A nanobody against a bacterial DUF4398 domain protein, round by round

The starting design is a 115-residue nanobody that sits against a helical surface of its target, a bacterial DUF4398 domain-containing protein, and touches it with all three CDR loops. All structures here are computed, and every change in binding is a prediction, not a measurement. Residues are numbered sequentially along each chain, without an antibody numbering scheme.

Target sequence: MAMKKIILFLALFGFSLNTLADEVTHQLGNSGYAIREAMQAGAPRKSPASYFKALNLQNQAKKAFSNENLEMAIQVSKEAEAEAKLALKKSL

Starting nanobody: QVQLQESGGGLVQAGGSLRLSCAVSGITIDNYAMYWYRQAPGKQRELVAIIASGIPPYYADSAKGRFTISRDNTKNTVYLQMDNLKPEDTAVYYCNAGLRASEYWGQGTQVTVSS

The two are predicted to dock like this:
């Protein structure tokens, strides 16, 4: 009985970690796409401060992900996405 | 925690040169774009230059042809070479990592250009 409960706890904990890691991967995809859109609109020249800030935030989010700091990875990736969208807006 | 420390400012006559340094800890600068800003009395902080891997540096119009941004990754240090200085260049100069907005400013270094 105690062994079965421990195995169930570990399975639920492992499932929760996998779900959050999938969410991070999806969010990094969203921020990466926003950065690419900004680049294609000429943001490195038209809105350099915002564009390079978005790149820096994306790199920080990737580093947080590699260190298994999953909640920071999501939060910083959302900031990268927002900054990339700002760079795009400034470039249109 | 990222920390930045600017140095190399001072008093210089118009036409002179200064080299500013920004010692960085807490991040490896070759992975990030690095910025120089300046703020003159009564004015808003303005972008001067950006250095990033794999592309030419960006310079504001006021800096083009006179200022050169560079870095030494082995010392984790960013530089701003300022040549042919003008009184209009008088300001506190700040380096910045271009990260989460309010976290990564140093104290700045004063540059004063006399005529």
């Amino acid at each position: 009985m105690a062994m079965k409960k421990i195995i169930l706890f570990l399975a639920l904990f492992g499932f929760s970690l996998n779900t959050l890691a999938d969410e991070v991967t999806h969010q990094l995809g969203n921020s990466g796409y926003a950065i690419r859109e900004a680049m294609q609109a000429g943001a490195p020249r038209k809105s350099p401060a915002s564009y390079f800030k978005a790149l820096n935030l994306q790199n920080q989010a990737k580093k947080a992900f590699s260190n298994e700091n999953l909640e920071m990875a999501i939060q910083v990736s959302k900031e990268a996405e927002a900054e990339a969208k700002l760079a795009l807006k400034k470039s249109l | 925690q990222v920390q930045l420390q600017e140095s190399g400012g001072g008093l210089v006559q118009a036409g002179g040169s200064l080299r500013l340094s920004c010692a960085v800890s807490g991040i490896t600068i070759d992975n990030y774009a690095m910025y120089w800003y300046r703020q003159a009395p009564g004015k808003q902080r303005e972008l001067v230059a950006i250095i990033a891997s794999g592309i030419p540096p960006y310079y504001a119009d006021s800096a083009k042809g006179r200022f050169t941004i560079s870095r030494d990754n082995t010392k984790n240090t960013v530089y701003l070479q300022m040549d042919n200085l003008k009184p209009e260049d008088t300001a506190v100069y700040y380096c910045n990592a271009g990260l989460r907005a309010s976290e990564y400013w140093g104290q700045g270094t004063q540059v004063t250009v006399s005529s």

In CDR1, the binder's N31 makes a backbone hydrogen bond to the target's N59, Y32 rests against N56 and Q60, and Y35 hydrogen bonds to the backbone of A49 and K53. The target's F52 is surrounded by the binder's A33, Y35, I50, A52 and I55, while I50 and Y58 cover the target's P48. The backbones of the binder's A33 and A97 both bond to the target's N56. In CDR3, L99 lies against the target's N56 and Q60, and R100 reaches L57, V76 and E79. Mutations are always in the binder, and each round is compared with the parent sequence, the best design up to that point.

Round 1 makes Y32V/L99Y, changing the CDR1 tyrosine and the CDR3 leucine that both touch the target's N56 and Q60. The variant is predicted to bind far worse. It has no reliable pose, so its contacts cannot be read. Shrinking one side chain and enlarging the other may spoil their shared fit, but neither mutation can be blamed alone.

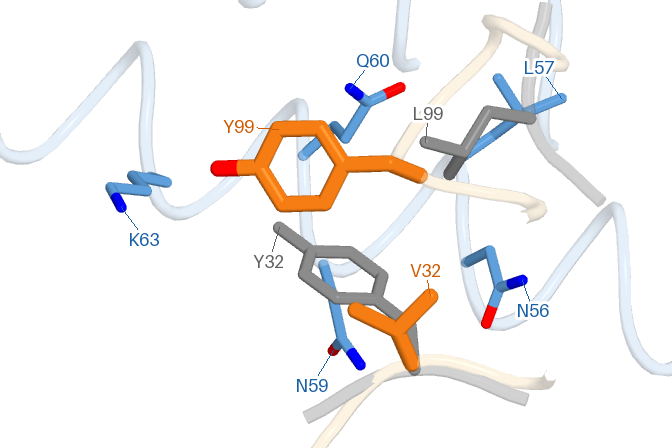
Y32V/L99Y laid onto the parent's pose near the target's N56, N59 and Q60, with old side chains gray, new ones orange and target residues blue. Only one of the repeated predictions is pictured each time, with dashes for its possible hydrogen bonds; only those that persist from model to model count as bonds in the text.

Round 2 tries L99R by itself, putting a long, positively charged side chain where leucine meets the target's N56 and Q60. Computed binding drops sharply, and again the complex cannot be placed with confidence. Although those target residues are polar, their side chains also offer carbon surface, and a compact hydrophobic residue may cover it better than arginine can.

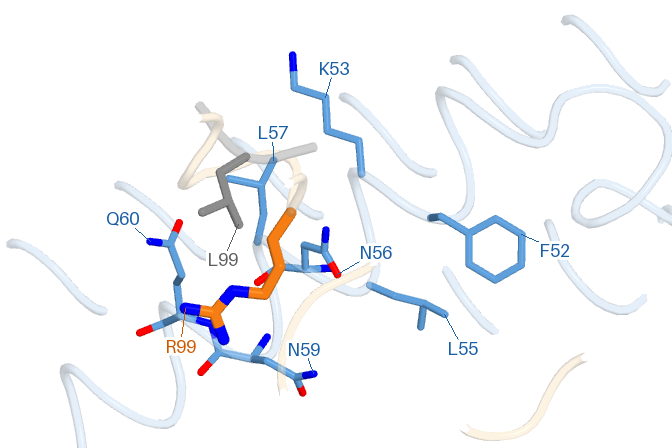
L99R laid onto the parent's pose, near the target's N56, L57 and Q60.

Round 3 combines I55V/A101T. I55 in CDR2 leans on the target's F52, and A101 in CDR3 has no lasting contact with the target. Predicted binding is improved, and both mutations enter the parent sequence. Valine still touches F52 despite having one carbon fewer, and threonine stays off the target. The contacts do not explain the gain, and this round cannot divide it between the two mutations.

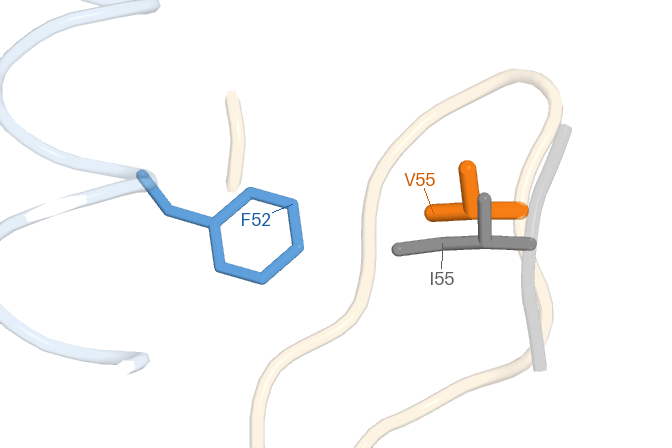
I55V beside the target's F52.

Round 4 changes the new threonine, which makes no steady target contact, with T101P. This is predicted to strengthen binding, and P101 is carried forward. Proline does not engage the target either, and the binder's Y32 even loses its contact with Q60. Because proline restricts the backbone, it may hold CDR3 in a useful shape, though the contacts offer no direct evidence for this.

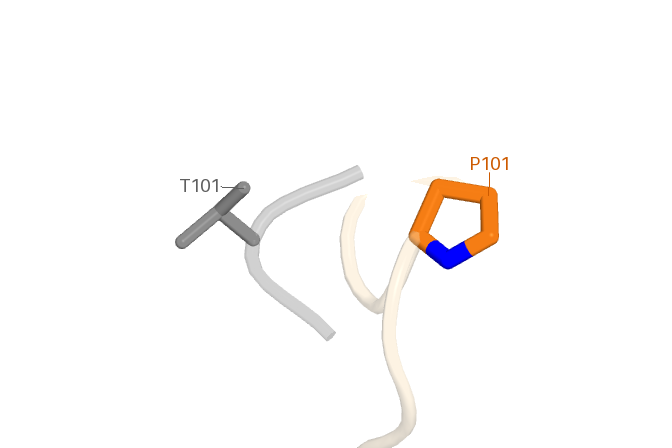
T101P with the old binder laid onto the new pose, where no target residue is close enough to be drawn.

Round 5 applies V55I, restoring isoleucine where valine touches the target's F52. Computed binding goes down, so V55 stays. Isoleucine contacts the same ring, which suggests a subtle difference in fit. This single mutation shows that valine is preferred in the current parent, and makes it plausible that I55V contributed in round 3.

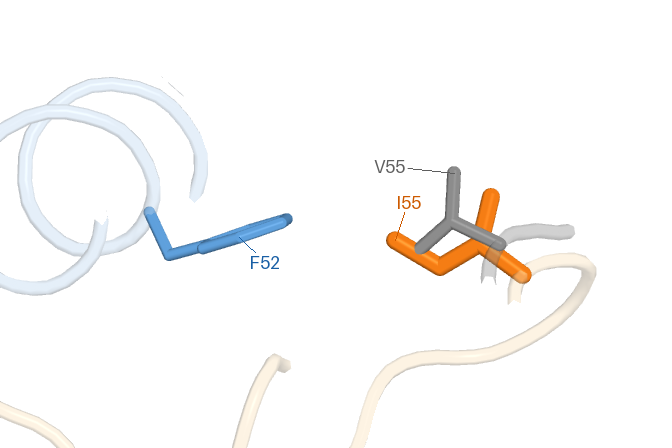
V55I next to the target's F52.

Round 6 introduces G98E in CDR3, where glycine only grazes the target's K53, N56 and L57. The variant is predicted to bind better and becomes the parent sequence. Glutamate lies along K53 and forms a salt bridge with it. The likely benefit is that a position with no side chain now supplies both surface contact and a negative charge beside a lysine.

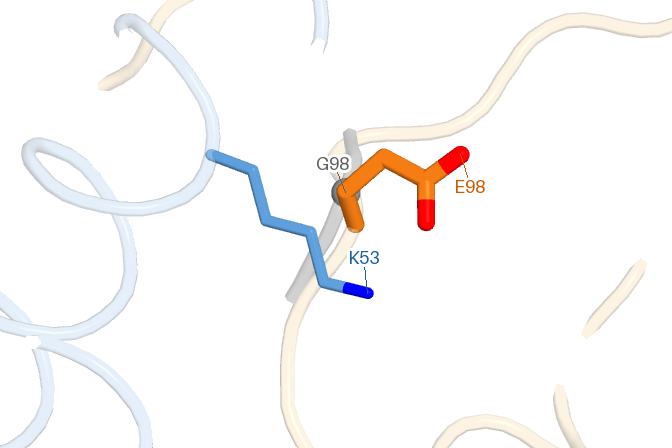
G98E with the target's K53.

Round 7 alters two CDR1 tyrosines with Y32Q/Y35F. In this parent, Y32 touches the target's N56 and N59, and Y35 contacts A49 and hydrogen bonds to the backbone of A49 and K53. Predicted binding is reduced. Q32 keeps only the N56 contact, while F35 sits against A49 and F52 but has no hydroxyl for hydrogen bonding. The salt bridge from the binder's E98 to K53 also disappears. Any of these losses could contribute.

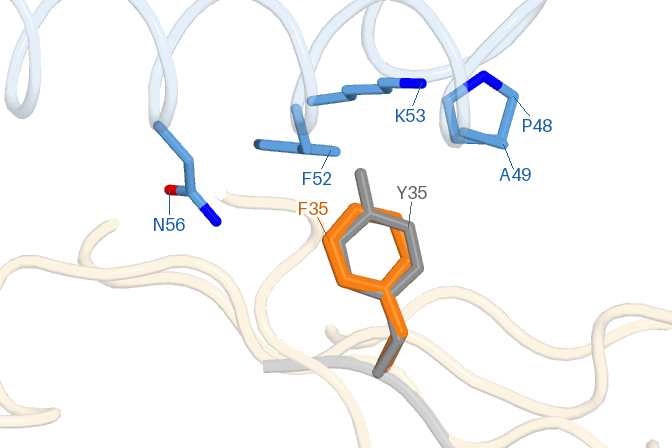
Y35F among the target's A49, F52 and K53.

Round 8 tests A33S/I50T. A33 in CDR1 touches the target's F52 and bonds to N56 through its backbone, and I50 in CDR2 spans P48 and F52. The pair is predicted to weaken binding greatly. Serine keeps alanine's contacts and adds hydrogen bonds to N56 and the F52 backbone, while threonine retains F52 but loses P48. Elsewhere, the binder's L47 and Y58 gain contacts with P48 and R45 respectively, and E98 replaces A97 as a backbone partner of N56. Extra hydrogen bonds do not guarantee a gain: hydroxyls are costly to strip of water, and these two may suit the hydrophobic surroundings of F52 poorly.

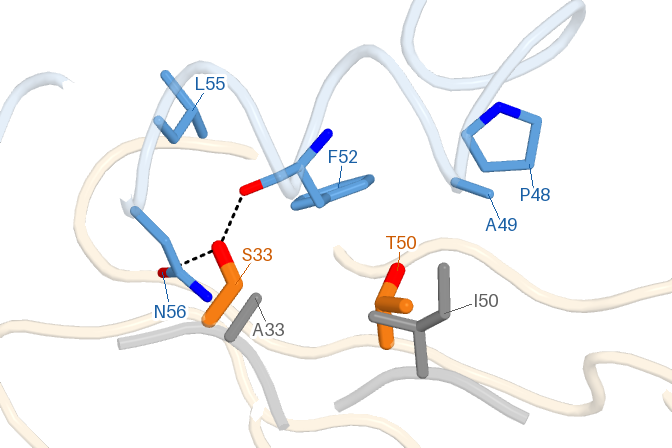
A33S/I50T around the target's P48, F52 and N56.

Round 9 pairs V55M/A97H, replacing the valine against the target's F52 and the CDR3 alanine whose backbone bonds to N56. Predicted binding is essentially unchanged, and the parent sequence is kept. Methionine reaches the target's P44 as well as F52, and histidine preserves the backbone bond, which needs no particular side chain. Both mutations may be tolerated, or their effects may cancel.

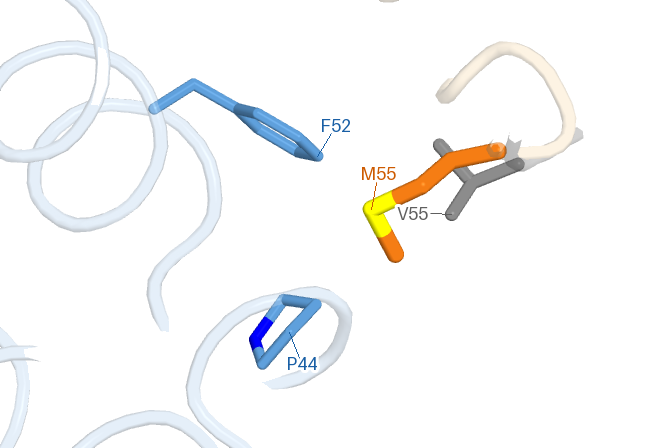
V55M with the target's P44 and F52.

Round 10 makes L99D, swapping the leucine against the target's N56 and Q60 for a short acidic residue. Computed binding falls steeply. Aspartate only brushes Q60, and CDR1 suffers too: N31 loses its bond to the target's N59, and Y32 comes away from N56 and N59. New contacts from the binder's L47, V55 and Y58 do not compensate. Leucine seems to help seat the neighbouring loop as well as making its own contacts.

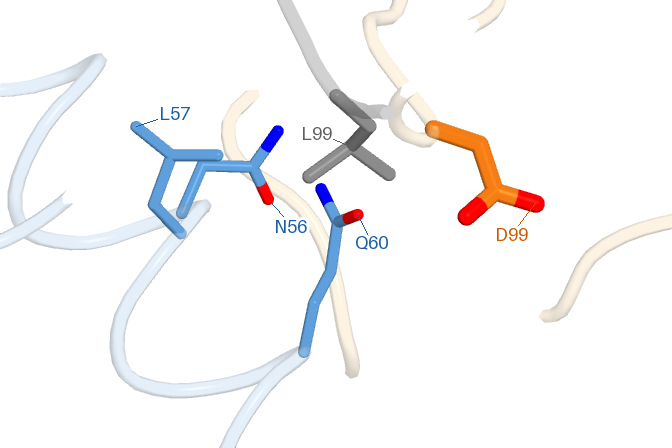
L99D near the target's N56, L57 and Q60.

Round 11 tries L99I, exchanging the same leucine at the target's N56 and Q60 for its isomer. The variant is predicted to bind much worse. Isoleucine hardly reaches Q60, and the same N31 and Y32 contacts vanish, despite gains at the binder's A33, Y58 and E98. Hydrophobicity is therefore not enough. Isoleucine branches closer to the backbone than leucine, so shape is probably what matters.

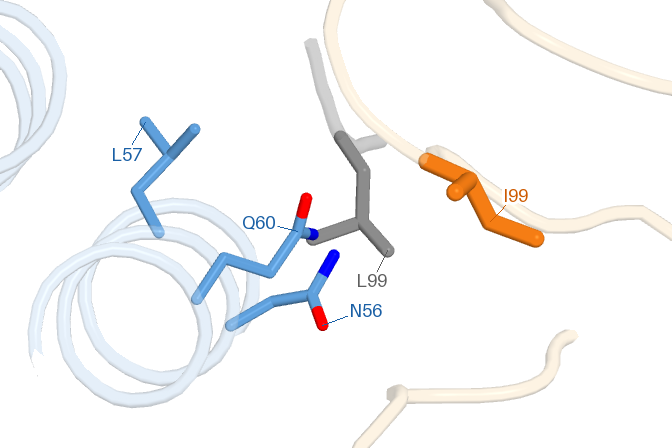
L99I beside the target's N56, L57 and Q60.

Round 12 brings together A33L/P57D. A33 contacts the target's F52 and makes a backbone bond to N56, whereas P57 in CDR2 has no steady partner on the target. Predicted binding is greatly reduced, and the pose shifts. Leucine touches F52, K53 and N56, but the backbone bond is gone, as are the N31 and Y32 contacts with the target's N56 and N59. D57 stays off the target. A bulkier residue at 33 may push the surfaces out of register, although removing the proline could also disturb CDR2.

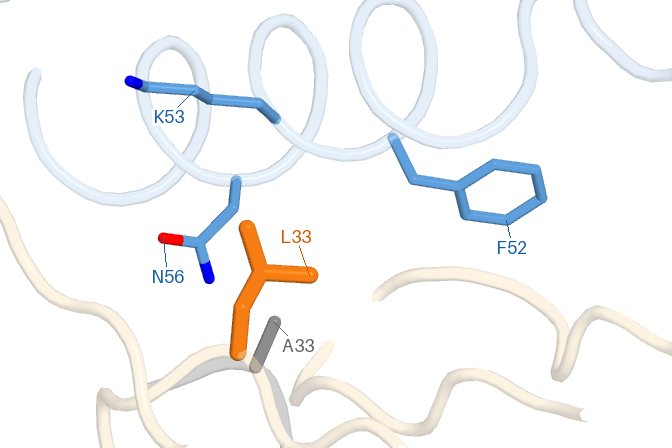
A33L by the target's F52, K53 and N56, with the old binder laid onto the new pose.

Round 13 makes Y58F/R100L. Y58 in CDR2 rests on the target's P48. R100 in CDR3 touches V76, forms a salt bridge with E79 and bonds to Q60 through its backbone, but also lies near the positive charge of K53. Computed binding goes up, and both mutations join the parent sequence. F58 keeps the P48 contact, and L100 keeps the Q60 bond while nestling against L57, V76 and E79. Hydrophobic contact and relief of charge repulsion may outweigh the lost salt bridge, though Y58F could also account for some or all of the gain.

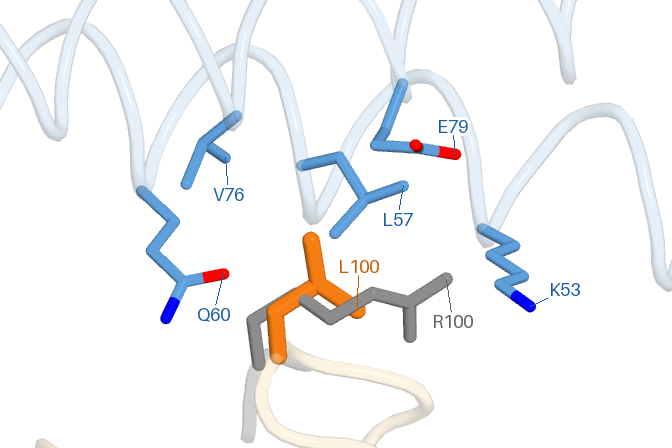
R100L among the target's K53, L57, Q60, V76 and E79.

Round 14 tests Y35R, at the tyrosine that touches the target's A49 and F52 and hydrogen bonds to the backbone of A49 and K53. The mutation is predicted to weaken binding severely, and no dependable pose emerges. Arginine can donate hydrogen bonds, but it lacks the aromatic ring and would probably bring a positive charge close to K53.

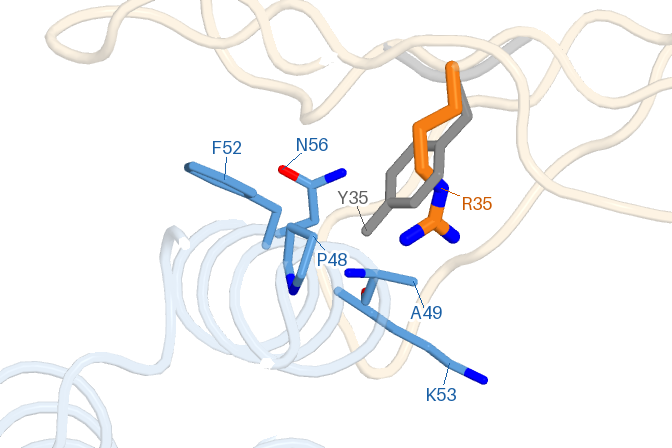
Y35R laid onto the parent's pose, near the target's A49, F52 and K53.

Round 15 puts Y35I at the same site, replacing the ring against the target's A49 and F52 and the hydroxyl that bonds to the target's backbone. This variant is predicted to bind far worse, with too uncertain a pose to interpret. Isoleucine is shorter and cannot form those bonds. Taken with rounds 7 and 14, this suggests that the site uses both tyrosine's ring and its hydroxyl.

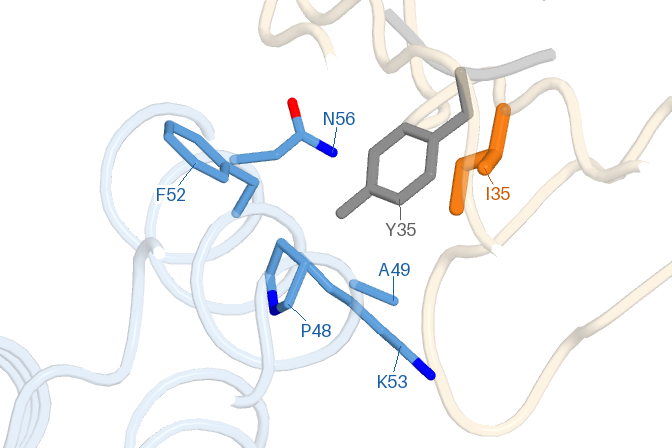
Y35I with the target's A49, F52 and K53.

Round 16 repeats L99I in the parent that now carries F58 and L100, where L99 still touches the target's N56 and Q60. Computed binding again goes down by a large margin, this time without a trustworthy pose. The preference for leucine thus holds with either arginine or leucine next door.

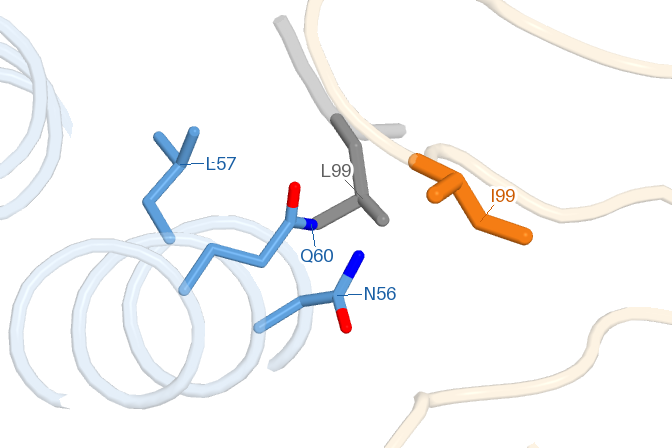
L99I close to the target's N56, L57 and Q60.

Round 17 makes Y32D, at a tyrosine that in this parent lies across the target's N56, N59 and Q60. Predicted binding is strongly reduced, and the binder finds no convincing placement. A small charged side chain probably cannot replace the broad surface of the ring, a reading consistent with the paired mutations to valine and glutamine.

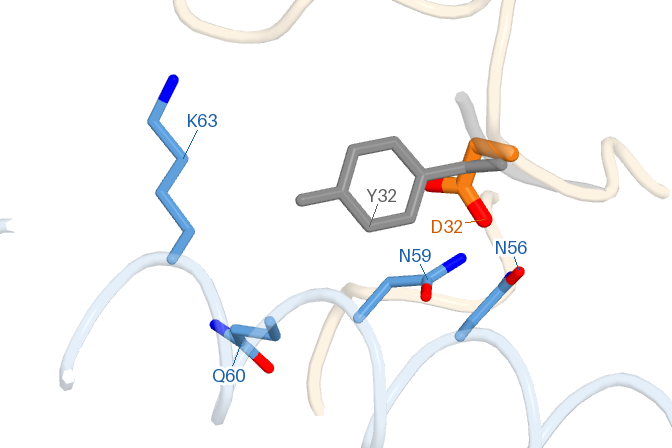
Y32D laid onto the parent's pose, near the target's N56, N59, Q60 and K63.

The best design overall is the parent sequence from round 13, which differs from the start by I55V/Y58F/G98E/R100L/A101P. It is predicted to bind far better than the starting nanobody, and its interface is modelled with confidence. In this model E98 still lies against the target's K53, although the salt bridge of round 6 is not seen.

Final nanobody: QVQLQESGGGLVQAGGSLRLSCAVSGITIDNYAMYWYRQAPGKQRELVAIIASGVPPFYADSAKGRFTISRDNTKNTVYLQMDNLKPEDTAVYYCNAELLPSEYWGQGTQVTVSS

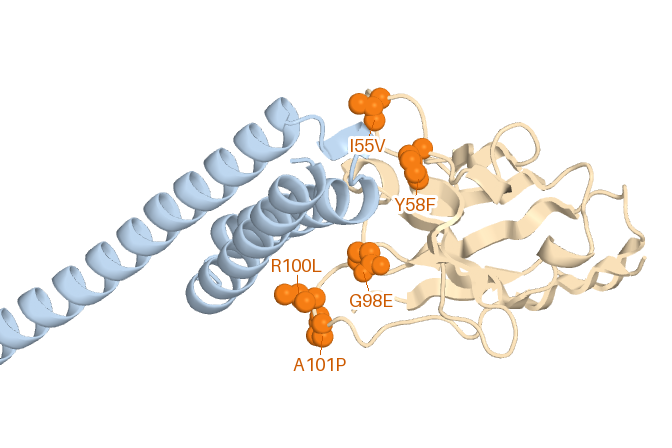
The whole final complex, with the target pale blue, the binder pale orange and side chains that differ from the start shown as orange spheres.

For this target, the predictions favor a binder that encloses P48 and F52 in a close-fitting, largely hydrophobic surface, made here by A33, I50, A52, V55 and F58, with valine preferred over isoleucine at 55. They favor tyrosine at 35 to bond to the target's backbone, and tyrosine at 32 with leucine at 99 to cover the target's N56, N59 and Q60, supported by backbone bonds from N31, A33, A97 and L100. In CDR3 they also favor glutamate at 98 beside the target's K53, proline at 101 away from the interface and, on the evidence of a paired mutation, leucine at 100 against the target's L57 and V76.

The predictions argue against charged residues at binder positions 32, 35 and 99, against isoleucine at 35 and against even a near match for leucine at 99. Less certainly, since they were tested only in pairs, they discourage extra bulk at 33 and polar side chains at 33 and 50.